Researcher: How does a small protein grip a surface that mixes oily side chains with charged ones of both signs? Greasy contacts want water kept out, while charged groups want a partner or open solvent. Our case is a glycosyltransferase from Megamonas funiformis, possibly just one domain of it, and the binder is a nanobody. Both chains are numbered sequentially as shown.

Target sequence: LYRKYKPLKETNEYILAIGRSNRDYDWLINEWSEINIKLYIISDEYKPVINIPNNVKIINNISGEEQYPYILGCKLLILPIKDSNICSGDTVLLTAMSFKKTVIITTPSTLAEMYIKDRINGLLVKKTHGELKKLVDMVEKENVNLGELARLSYKKNFSRFVMGKKVGKYIRIDI
Starting nanobody: QVQLQESGGGLVQPGGSLRLSCAASGTGAFKFVVGWYRQAPGKERELVASINYAGDTLYAESVEGRFTISRDNVKNTLYLQMNSLKPEDTAMYYCRDFLTNSWGQGTQVTVSS

A model of the two together, with the target as the first chain:
């Protein structure tokens, strides 16, 4: 997969959020008002009713493998989960992990509980105001990169091959 | 600035055991995830095991069940207990602090008859 796709030219210059369902982009954008790095949101379903900061861009009509250059090029990927009891975003999360990307997921959430051990293979953040900024600032200041651990976790427990052995042929995970 | 020093490597027979240590000094040492890597001659450096401040761990498949990573947060020391050693475990072993992206100089582990 890595050989097939190339990152965007602005590699490591933006943070990425992707998804159409169960995403709290209003929360994410509100928290982004104090964050000075670019945010790209890939979503066809999000209709903002709030002001969008200059460093936030909403991108439409990018799906499937067209998203891979964005994932490969991002500094971090964020999954802002809206309903903590609905598990969605698995494909985006697992793709990012397989591409050696550090992921931030909101907690509590079923997605985080299934896949992430905080500060091992990813980063968890509460939706309390200011907590996302603190975490992003730390990652930027210290150049934190959990990508290798994320990929190891993916290969060990969550790859298509491993998941196929565990649950059989009826479960498909798009990578 | 964080400085890391590995120790405990050596020559051991197959089936034997070694315990590696990594002592850390400097501001901010071992406040996040830390881990062990290894590099065999002619191969890329690979992750062996990692541990966060709360004690959660992640192991490479090749060492799980045989190696145990642990940490002493008072002494700022990271350990790797290596049991049931095999010739393919022969490598230079490195300690890494993921927050500061600091590496030690390495300690050699050689498993041979």
């Amino acid at each position: 997969l890595y050989r097939k796709y190339k990152p965007l030219k602005e590699t490591n210059e933006y943070i990425l959020a992707i998804g159409r369902s169960n995403r709290d982009y209003d929360w994410l954008i509100n928290e982004w008002s104090e964050i000075n790095i670019k945010l790209y949101i890939i979503s066809d379903e999000y209709k903002p009713v709030i002001n969008i900061p200059n460093n936030v861009k909403i991108i439409n009509n990018i799906s499937g493998e067209e998203q891979y250059p964005y994932i490969l090029g991002c500094k971090l990927l964020i999954l802002p989960i809206k309903d903590s009891n609905i598990c969605s975003g698995d494909t985006v999360l697992l793709t990012a992990m397989s591409f050696k990307k550090t992921v931030i997921i909101t907690t509590p959430s079923t997605l985080a509980e299934m896949y992430i051990k905080d500060r091992i293979n990813g980063l968890l953040v509460k939706k309390t105001h200011g907590e996302l900024k603190k975490l992003v600032d730390m990652v930027e200041k210290e150049n934190v990169n959990l990508g290798e651990l994320a990929r190891l976790s993916y290969k060990k427990n969550f790859s298509r091959f491993v998941m196929g052995k565990k649950v059989g042929k009826y479960i498909r995970i798009d990578i | 600035q964080v400085q890391l020093q590995e120790s405990g490597g050596g020559l051991v027979q197959p089936g034997g055991s070694l315990r590696l240590s990594c002592a850390a000094s400097g501001t901010g040492a071992f406040k996040f995830v830390v881990g062990w890597y290894r590099q065999a001659p002619g191969k890329e450096r690979e992750l062996v095991a990692s541990i966060n401040y709360a004690g959660d761990t992640l192991y490479a498949e090749s060492v799980e069940g045989r190696f145990t990573i642990s940490r002493d947060n008072v002494k700022n020391t990271l350990y790797l207990q290596m049991n049931s050693l095999k010739p393919e475990d022969t490598a230079m072993y490195y300690c890494r602090d993921f927050l500061t992206n600091s590496w030690g100089q390495g300690t050699q582990v050689t498993v041979s008859s």

Modeller: Everything said here about structure or binding comes from calculation; none of it has been measured. In the starting model, the nanobody's Phe32 in CDR1 packs on the target's Arg119, Leu123, Met138, Val144 and Leu146. In CDR2, Leu58 covers target Ile120, Leu149, Leu152 and Ser153, while the side chain of Asn52 hydrogen-bonds to the backbone of target Asp118. CDR3 adds Phe98 on target Leu149 and Leu99 on target Met138 and Glu142. In the framework, Glu64 forms a salt bridge with target Lys156, and Tyr37 hydrogen-bonds to target Glu148.

Researcher: Round 1 changes two CDR2 residues, p.Asp56Glu and p.Leu58Asn. What happens?

Modeller: Predicted binding is greatly reduced, so the starting design remains the best design so far. Leu58 had been packing on target Ile120, Leu149, Leu152 and Ser153, whereas Asp56 only grazed target Lys117 and Ile120. With both mutations, the calculation cannot place the binder confidently, so there are no new contacts to read. Polar Asn is probably a poor replacement for Leu against so oily a patch, though the pair was tested together.

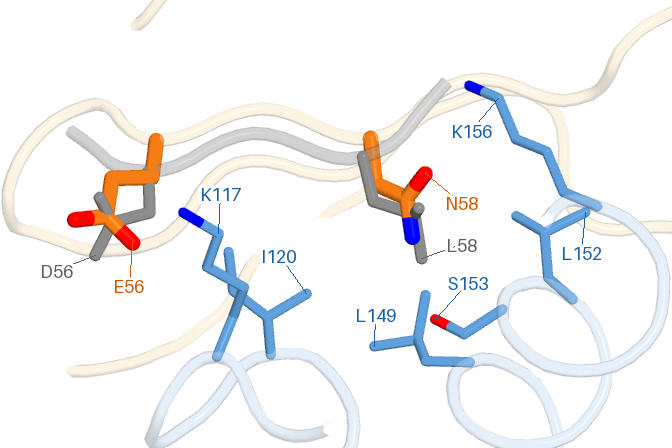
p.Leu58Asn and p.Asp56Glu, with old side chains in gray, new ones in orange, and the target's Lys117, Ile120, Leu149, Leu152, Ser153 and Lys156 in blue. The close-ups each come from a single predicted structure, whose polar contacts are dashed; the description keeps to bonds found in a majority of the models.

Researcher: Round 2 stays in CDR2 with p.Ile51Val and p.Tyr59Gln. Does trimming one side chain and swapping an aromatic for an amide matter?

Modeller: This pair is favored by the calculation and becomes the best design so far. Yet the listed contacts hardly move. Residue 51 touches target Ile120 lightly before and after, and residue 59 keeps its hydrogen bond to target Lys156, which comes from the binder's backbone and so does not depend on the side chain. The contacts don't explain the gain or say which mutation brings it.

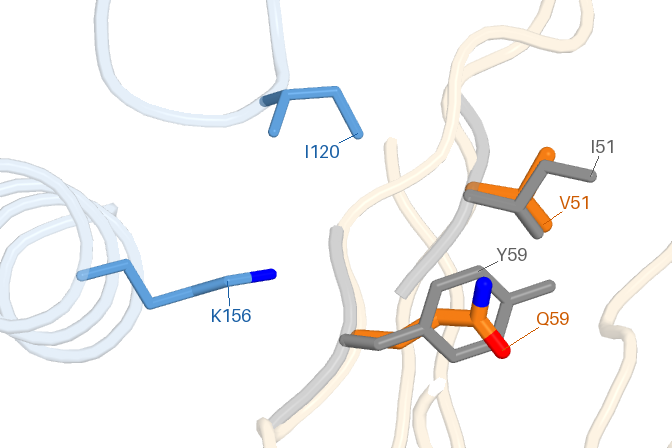
p.Tyr59Gln and p.Ile51Val beside the target's Ile120 and Lys156.

Researcher: Round 3 combines p.Lys31Arg and p.Phe32Trp in CDR1 with p.Arg96Lys in CDR3. How does the trio fare?

Modeller: It is disfavored by the calculation, and the round 2 design stays in place. Trp32 still packs on target Arg119, Leu123 and Val144, but exchanges Leu146 for Met138. Arg96 had a salt bridge with target Glu148, and Lys96 has no steady contact. Elsewhere, the Asn101 side chain gains a hydrogen bond to the backbone of target Asn143. Residue 31 touches nothing steadily in either form. With gains and losses mixed, the contacts don't settle which mutation is responsible.

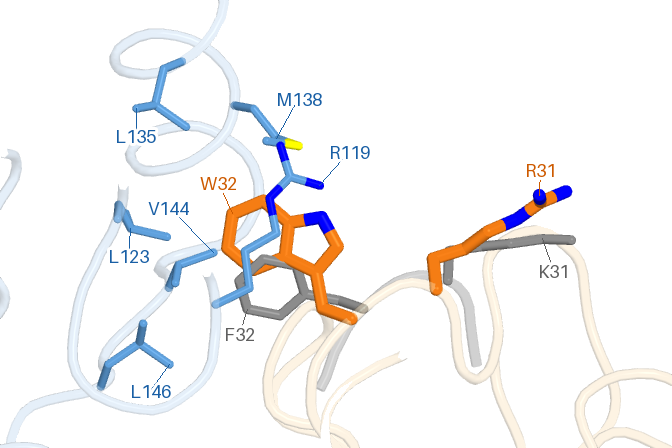
p.Phe32Trp and p.Lys31Arg near the target's Arg119, Leu123, Leu135, Met138, Val144 and Leu146.

Researcher: Round 4 tries p.Lys31Arg again, now with p.Ser50Gly in CDR2. What does losing the Ser side chain do?

Modeller: Predicted binding is improved, and both mutations are carried forward. Ser50 packed on target Leu149; Gly50 makes only light contact with target Ile120 and Leu149. Meanwhile Val33 now packs on target Leu146, and Leu47 on target Glu148. Gly's small size may let these neighbors settle closer, but Arg31, which still has no steady contact, arrived at the same time.

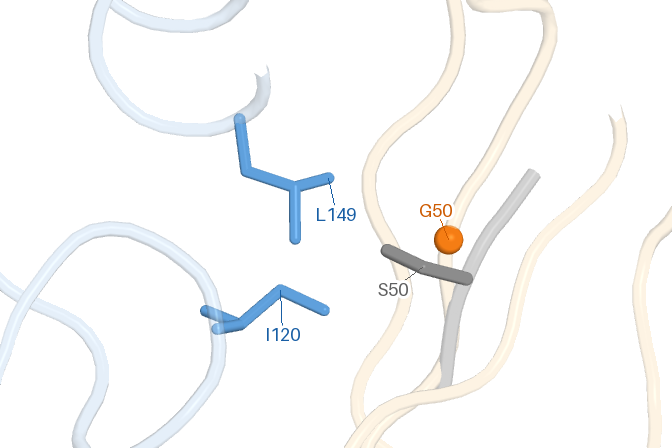
p.Ser50Gly beside the target's Ile120 and Leu149.

Researcher: In round 5, p.Phe32Ile removes an aromatic ring from CDR1 and p.Phe98Trp enlarges one in CDR3. Is that a fair trade?

Modeller: Predicted binding is reduced, so the round 4 design holds. Ile32 keeps target Arg119 and Val144 but swaps Leu146 for Met138. Trp98 looks productive: it stays on target Leu149, adds Leu146, and its side chain hydrogen-bonds to the backbone of target Asn145. Val33, however, loses Leu146. The missing ring at position 32 may be the cost, although the pair cannot be separated.

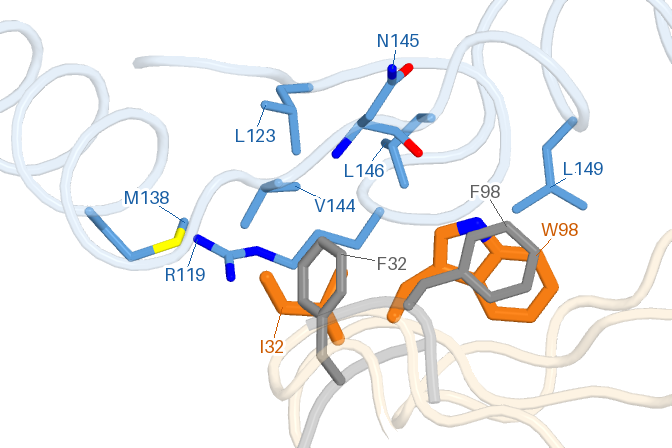
p.Phe32Ile and p.Phe98Trp with the target's Arg119, Leu123, Met138, Val144, Asn145, Leu146 and Leu149.

Researcher: Round 6 pairs p.Asn52His in CDR2 with p.Leu99Thr in CDR3. Can His take over from Asn?

Modeller: The pair is strongly disfavored by the calculation, and nothing is carried forward. Before, the Asn52 side chain hydrogen-bonded to the backbone of target Asp118 and packed on Arg119 and Ile120, while Leu99 packed on target Glu142. Afterwards the predicted placement is too uncertain to read. Bulkier His may not fit where Asn did, but Thr99 also gives up oily surface, so the blame stays shared.

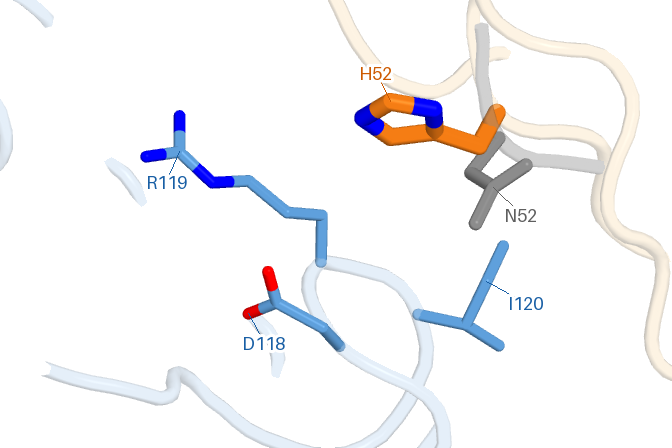
p.Asn52His near the target's Asp118, Arg119 and Ile120.

Researcher: Round 7 puts Ser back with p.Gly50Ser and adds p.Gln59Arg, both in CDR2. What does the model make of it?

Modeller: Predicted binding falls greatly, and the round 4 design survives. Ser50 packs on target Leu149 again, while the contacts from Val33 to target Leu146 and from Leu47 to target Glu148 disappear, the reverse of round 4. Arg59 keeps the backbone hydrogen bond to target Lys156. Its positive side chain may sit badly near that positive Lys, but the two mutations are not isolated.

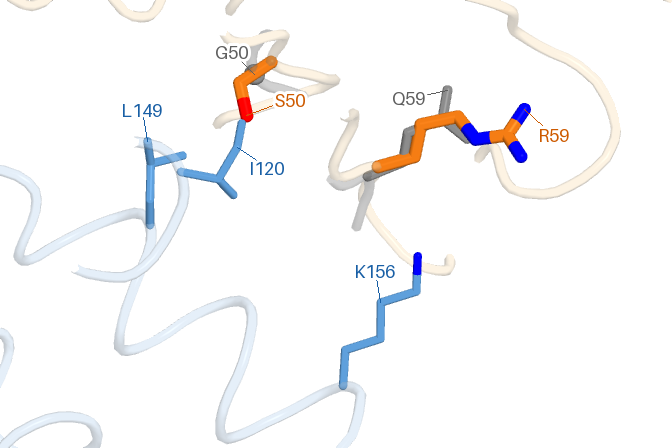
p.Gln59Arg and p.Gly50Ser with the target's Ile120, Leu149 and Lys156.

Researcher: Round 8 returns to Asn52 with p.Asn52Tyr, alongside p.Asn101Arg in CDR3. Does an aromatic suit position 52?

Modeller: Predicted binding is sharply reduced, leaving the best design so far unchanged. Asn52 again gives up its side-chain hydrogen bond to the backbone of target Asp118 and its packing on Arg119 and Ile120. Asn101 had no steady contact to lose. No trustworthy placement emerges for the new pair. Tyr is much larger than Asn and may not fit, though Arg101 could contribute.

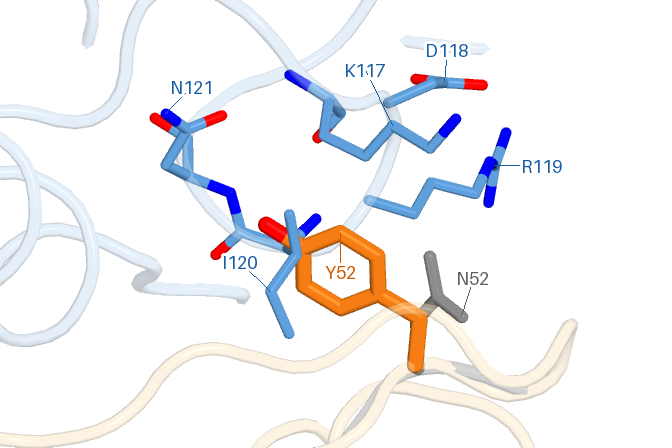
p.Asn52Tyr laid onto the earlier design's pose, near the target's Lys117, Asp118, Arg119, Ile120 and Asn121.

Researcher: Round 9 makes p.Asp56Ser and p.Gln59Tyr in CDR2, the second restoring the starting residue. Does either matter?

Modeller: Predicted binding is essentially unchanged, so the pair is not adopted. Asp56 packed on target Lys117; Ser56 only brushes Ile120. Thr57 gains a backbone hydrogen bond to target Lys117, while Asn52 loses its packing on Ile120. Tyr59 keeps the backbone bond to target Lys156. These small gains and losses may cancel.

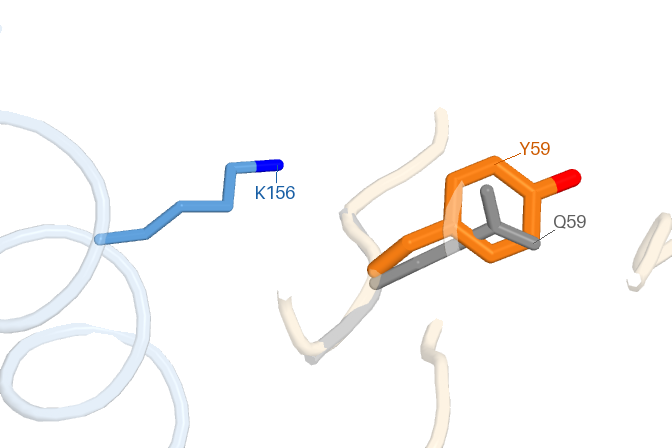
p.Gln59Tyr beside the target's Lys156.

Researcher: Round 10 brings back p.Phe32Trp and p.Arg96Lys, this time with p.Tyr53Arg in CDR2. Does the new setting change the answer?

Modeller: Yes, predicted binding is improved, and all three mutations enter the best design so far. Trp32 packs on target Arg119, Leu123, Leu135, Met138 and Val144, giving up Leu146, which Phe98 now covers in place of Val33. Lys96 again lacks the salt bridge to target Glu148, so that bond is not essential in this setting. Arg53, like Tyr53, has no steady contact. Trp's larger aromatic surface probably helps, but round 3 shows that its benefit depends on what accompanies it.

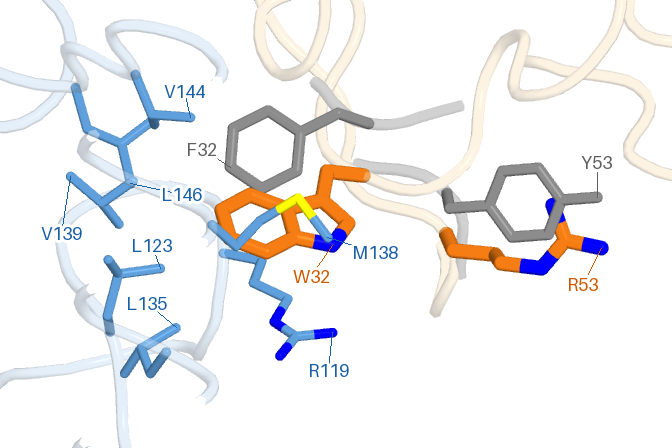
p.Phe32Trp and p.Tyr53Arg with the target's Arg119, Leu123, Leu135, Met138, Val139, Val144 and Leu146.

Researcher: Round 11 tests p.Trp32Tyr in CDR1 and p.Leu58Ile in CDR2. Both are conservative on paper. Are they here?

Modeller: No, predicted binding drops greatly and the round 10 design stays. Tyr32 regains target Leu146 but loses Leu135, keeping Arg119, Leu123, Met138 and Val144. Ile58 loses Leu149 while holding Ile120, Leu152 and Ser153. Val33 lets go of target Arg119 and Ile120, and Asp56 of Lys117. Ile is as oily as Leu but differently shaped, which may explain the poorer coverage; the share due to Tyr32 is unknown.

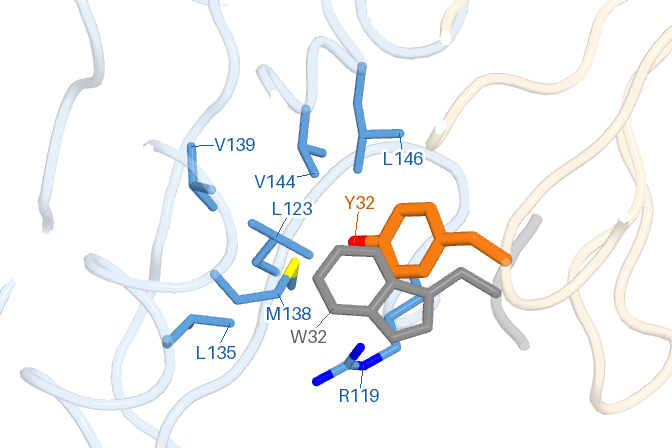
p.Trp32Tyr near the target's Arg119, Leu123, Leu135, Met138, Val139, Val144 and Leu146.

Researcher: Round 12 has p.Asp56Tyr in CDR2 with p.Leu99Ile and p.Asn101Phe in CDR3. What changes?

Modeller: The trio is disfavored by the calculation and goes no further. Tyr56 still packs on target Lys117. Ile99 keeps Glu142 but trades Met138 for Val144. In the best design so far, the Asn101 side chain hydrogen-bonds to the backbone of target Glu142 and Asn143; Phe101 has no steady contact, and Leu58 also loses Leu152. Phe's side chain cannot hydrogen-bond as Asn's does, a likely cost, though not an isolated one.

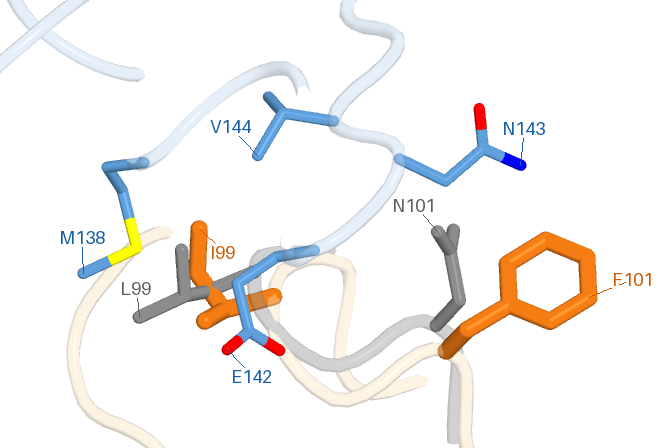
p.Leu99Ile and p.Asn101Phe with the target's Met138, Glu142, Asn143 and Val144.

Researcher: Round 13 stays in CDR3 with p.Phe98Tyr and p.Leu99Ile. Will such close relatives behave alike?

Modeller: Predicted binding is reduced, and the round 10 design remains. Yet both residues keep their partners: Tyr98 packs on target Leu146 and Leu149, and Ile99 on Met138 and Glu142. Only Val33's packing on target Arg119 is lost. Tyr's added hydroxyl may be unwelcome beside two Leu residues, but the contacts explain little of the drop.

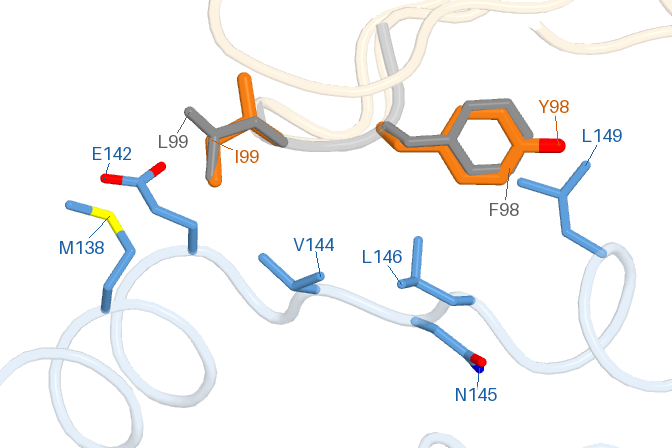
p.Phe98Tyr and p.Leu99Ile near the target's Met138, Glu142, Val144, Asn145, Leu146 and Leu149.

Researcher: Round 14 replaces two Thr residues with oily ones, p.Thr57Ile in CDR2 and p.Thr100Ile in CDR3. Is extra grease useful there?

Modeller: It makes no real difference to predicted binding, so neither mutation is kept. Residue 57 touches target Ile120 lightly and residue 100 touches Glu142 lightly, before and after. Leu58 loses Leu152 and Leu99 loses Glu142. Both positions probably lie too far out of the main contact for the change in polarity to count.

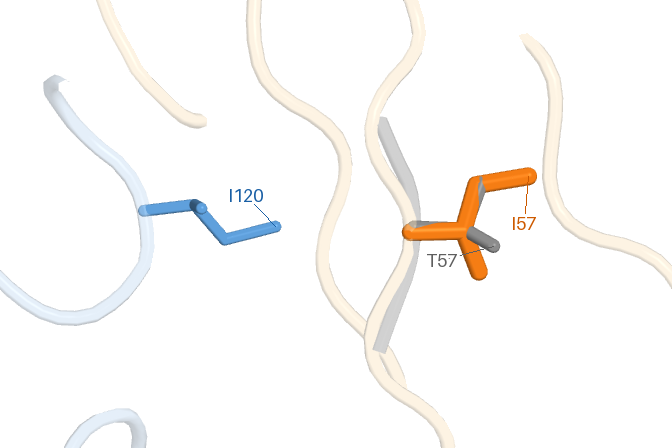
p.Thr57Ile beside the target's Ile120.

Researcher: Round 15 combines p.Val33Leu in CDR1 with p.Phe98Gln in CDR3. One adds bulk and the other removes a ring. The result?

Modeller: Predicted binding is greatly reduced, and the best design so far is untouched. Val33 had packed on target Arg119, Ile120 and Leu149, and Phe98 on Leu146 and Leu149. The mutated binder gets no dependable placement. Polar Gln is likely a weak substitute for Phe against two Leu residues, but Leu33 may also be too large.

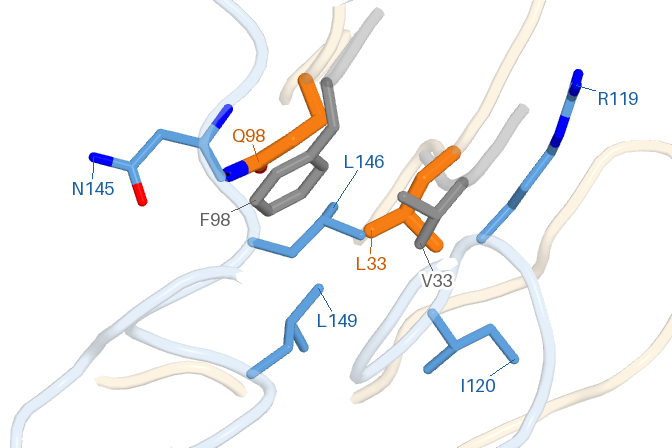
p.Val33Leu and p.Phe98Gln with the target's Arg119, Ile120, Asn145, Leu146 and Leu149.

Researcher: Round 16 shortens two oily residues, p.Leu58Ala in CDR2 and p.Leu99Val in CDR3. How much side chain is needed?

Modeller: More than this, it seems: the pair is strongly disfavored by the calculation and is dropped. Ala58 only skims target Ile120, Leu149 and Leu152, and loses Ser153. Val99 gives up Met138 for Val144, keeping Glu142. Arg31 gains a salt bridge with target Glu142 and Asn52 packs on Arg119, while Val33 loses Ile120. Ala is probably too small to fill the space Leu58 occupied.

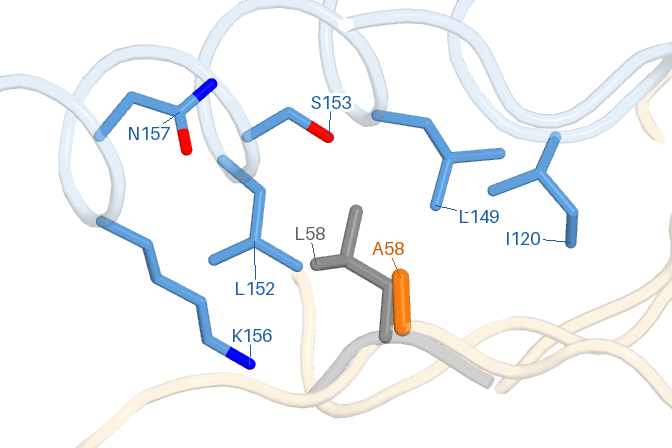
p.Leu58Ala near the target's Ile120, Leu149, Leu152, Ser153, Lys156 and Asn157.

Researcher: Round 17 uses p.Leu58Asp in CDR2 with p.Leu99Gly and p.Asn101Pro in CDR3. Could Asp58 exploit the nearby Lys?

Modeller: It does, but predicted binding is still reduced and the round 10 design stands. Asp58 forms a salt bridge with target Lys156, yet of Leu58's packing partners it keeps only Leu152. Gly99 barely reaches Glu142, and Pro101 loses the side-chain hydrogen bonds to the backbone of Glu142 and Asn143. Arg31 gains a salt bridge with target Glu142, and Trp32 hydrogen-bonds to and packs on it, but Trp32 loses Leu135 and Val33 loses Arg119 and Ile120. The new polar contacts probably don't repay the lost oily ones.

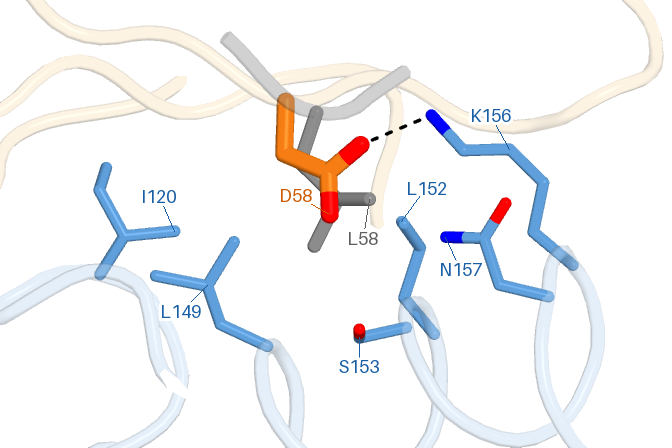
p.Leu58Asp with the target's Ile120, Leu149, Leu152, Ser153, Lys156 and Asn157.

Researcher: Round 18 puts a charge in CDR1 with p.Val33Asp and trims CDR3 with p.Thr100Ala. What does the calculation say?

Modeller: Predicted binding is greatly reduced, and the pair is rejected. Val33 packed on target Arg119, Ile120 and Leu149; Thr100 only touched Glu142. No confident arrangement is left to inspect. A negative charge beside Ile120 and Leu149 is a plausible cause, despite Arg119 nearby, though Ala100 came with it.

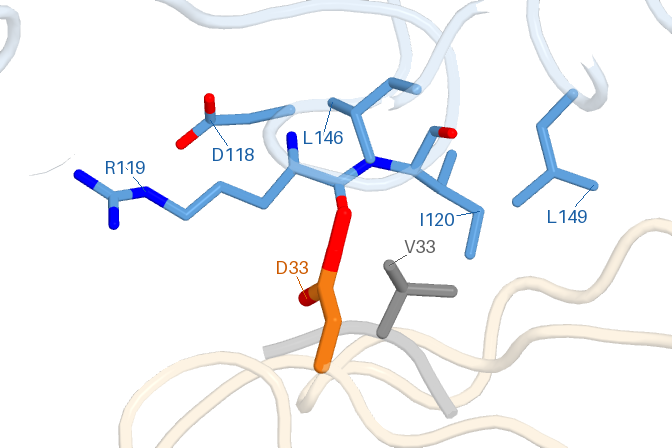
p.Val33Asp near the target's Asp118, Arg119, Ile120, Leu146 and Leu149.

Researcher: Which design stands at the end, and how does it differ from the start?

Modeller: The round 10 design is the overall best, with predicted binding greatly improved over the start. It carries p.Lys31Arg, p.Phe32Trp, p.Ser50Gly, p.Ile51Val, p.Tyr53Arg, p.Tyr59Gln and p.Arg96Lys.

Best design: QVQLQESGGGLVQPGGSLRLSCAASGTGAFRWVVGWYRQAPGKERELVAGVNRAGDTLQAESVEGRFTISRDNVKNTLYLQMNSLKPEDTAMYYCKDFLTNSWGQGTQVTVSS

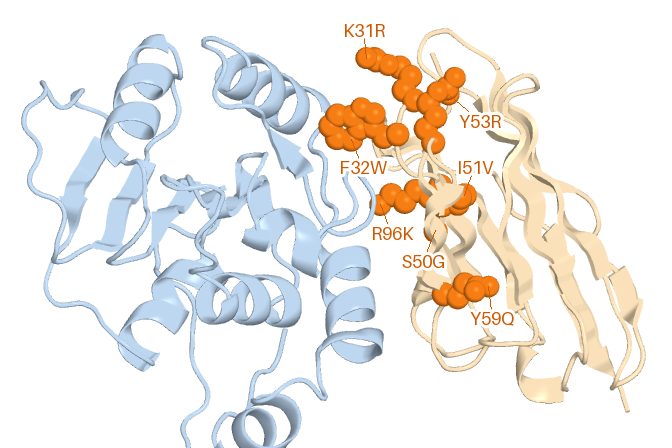
The whole complex, with the target in pale blue, the binder in pale orange, and the side chains that differ from the start as orange spheres.

Researcher: So what does this target want from a binder?

Modeller: The predictions favor a mostly oily grip, pinned by a few polar contacts. Position 58 wants Leu: Asn, Ile, Ala and Asp all came with reduced predicted binding, even when Asp gained a salt bridge. Position 32 favors a large aromatic, with Trp best in the final setting, over target Arg119, Leu123, Leu135, Met138 and Val144. Position 98 favors Phe on Leu146 and Leu149, and position 33 favors Val. Leu99 is best left alone, and so are Asn52 and Asn101, whose side chains hydrogen-bond to the target's backbone.

Position 50 appears to prefer Gly, since both directions of that swap agree. Position 59 accepts Gln or Tyr, but Arg, near target Lys156, looks risky. Positions 56 and 57 seem more forgiving, at least toward Ser and Ile respectively.

What to avoid is polarity or charge in the oily core, and lost bulk at position 58. Every round combined mutations, so these are leanings rather than isolated effects, and single mutations would be the cleanest way to test them.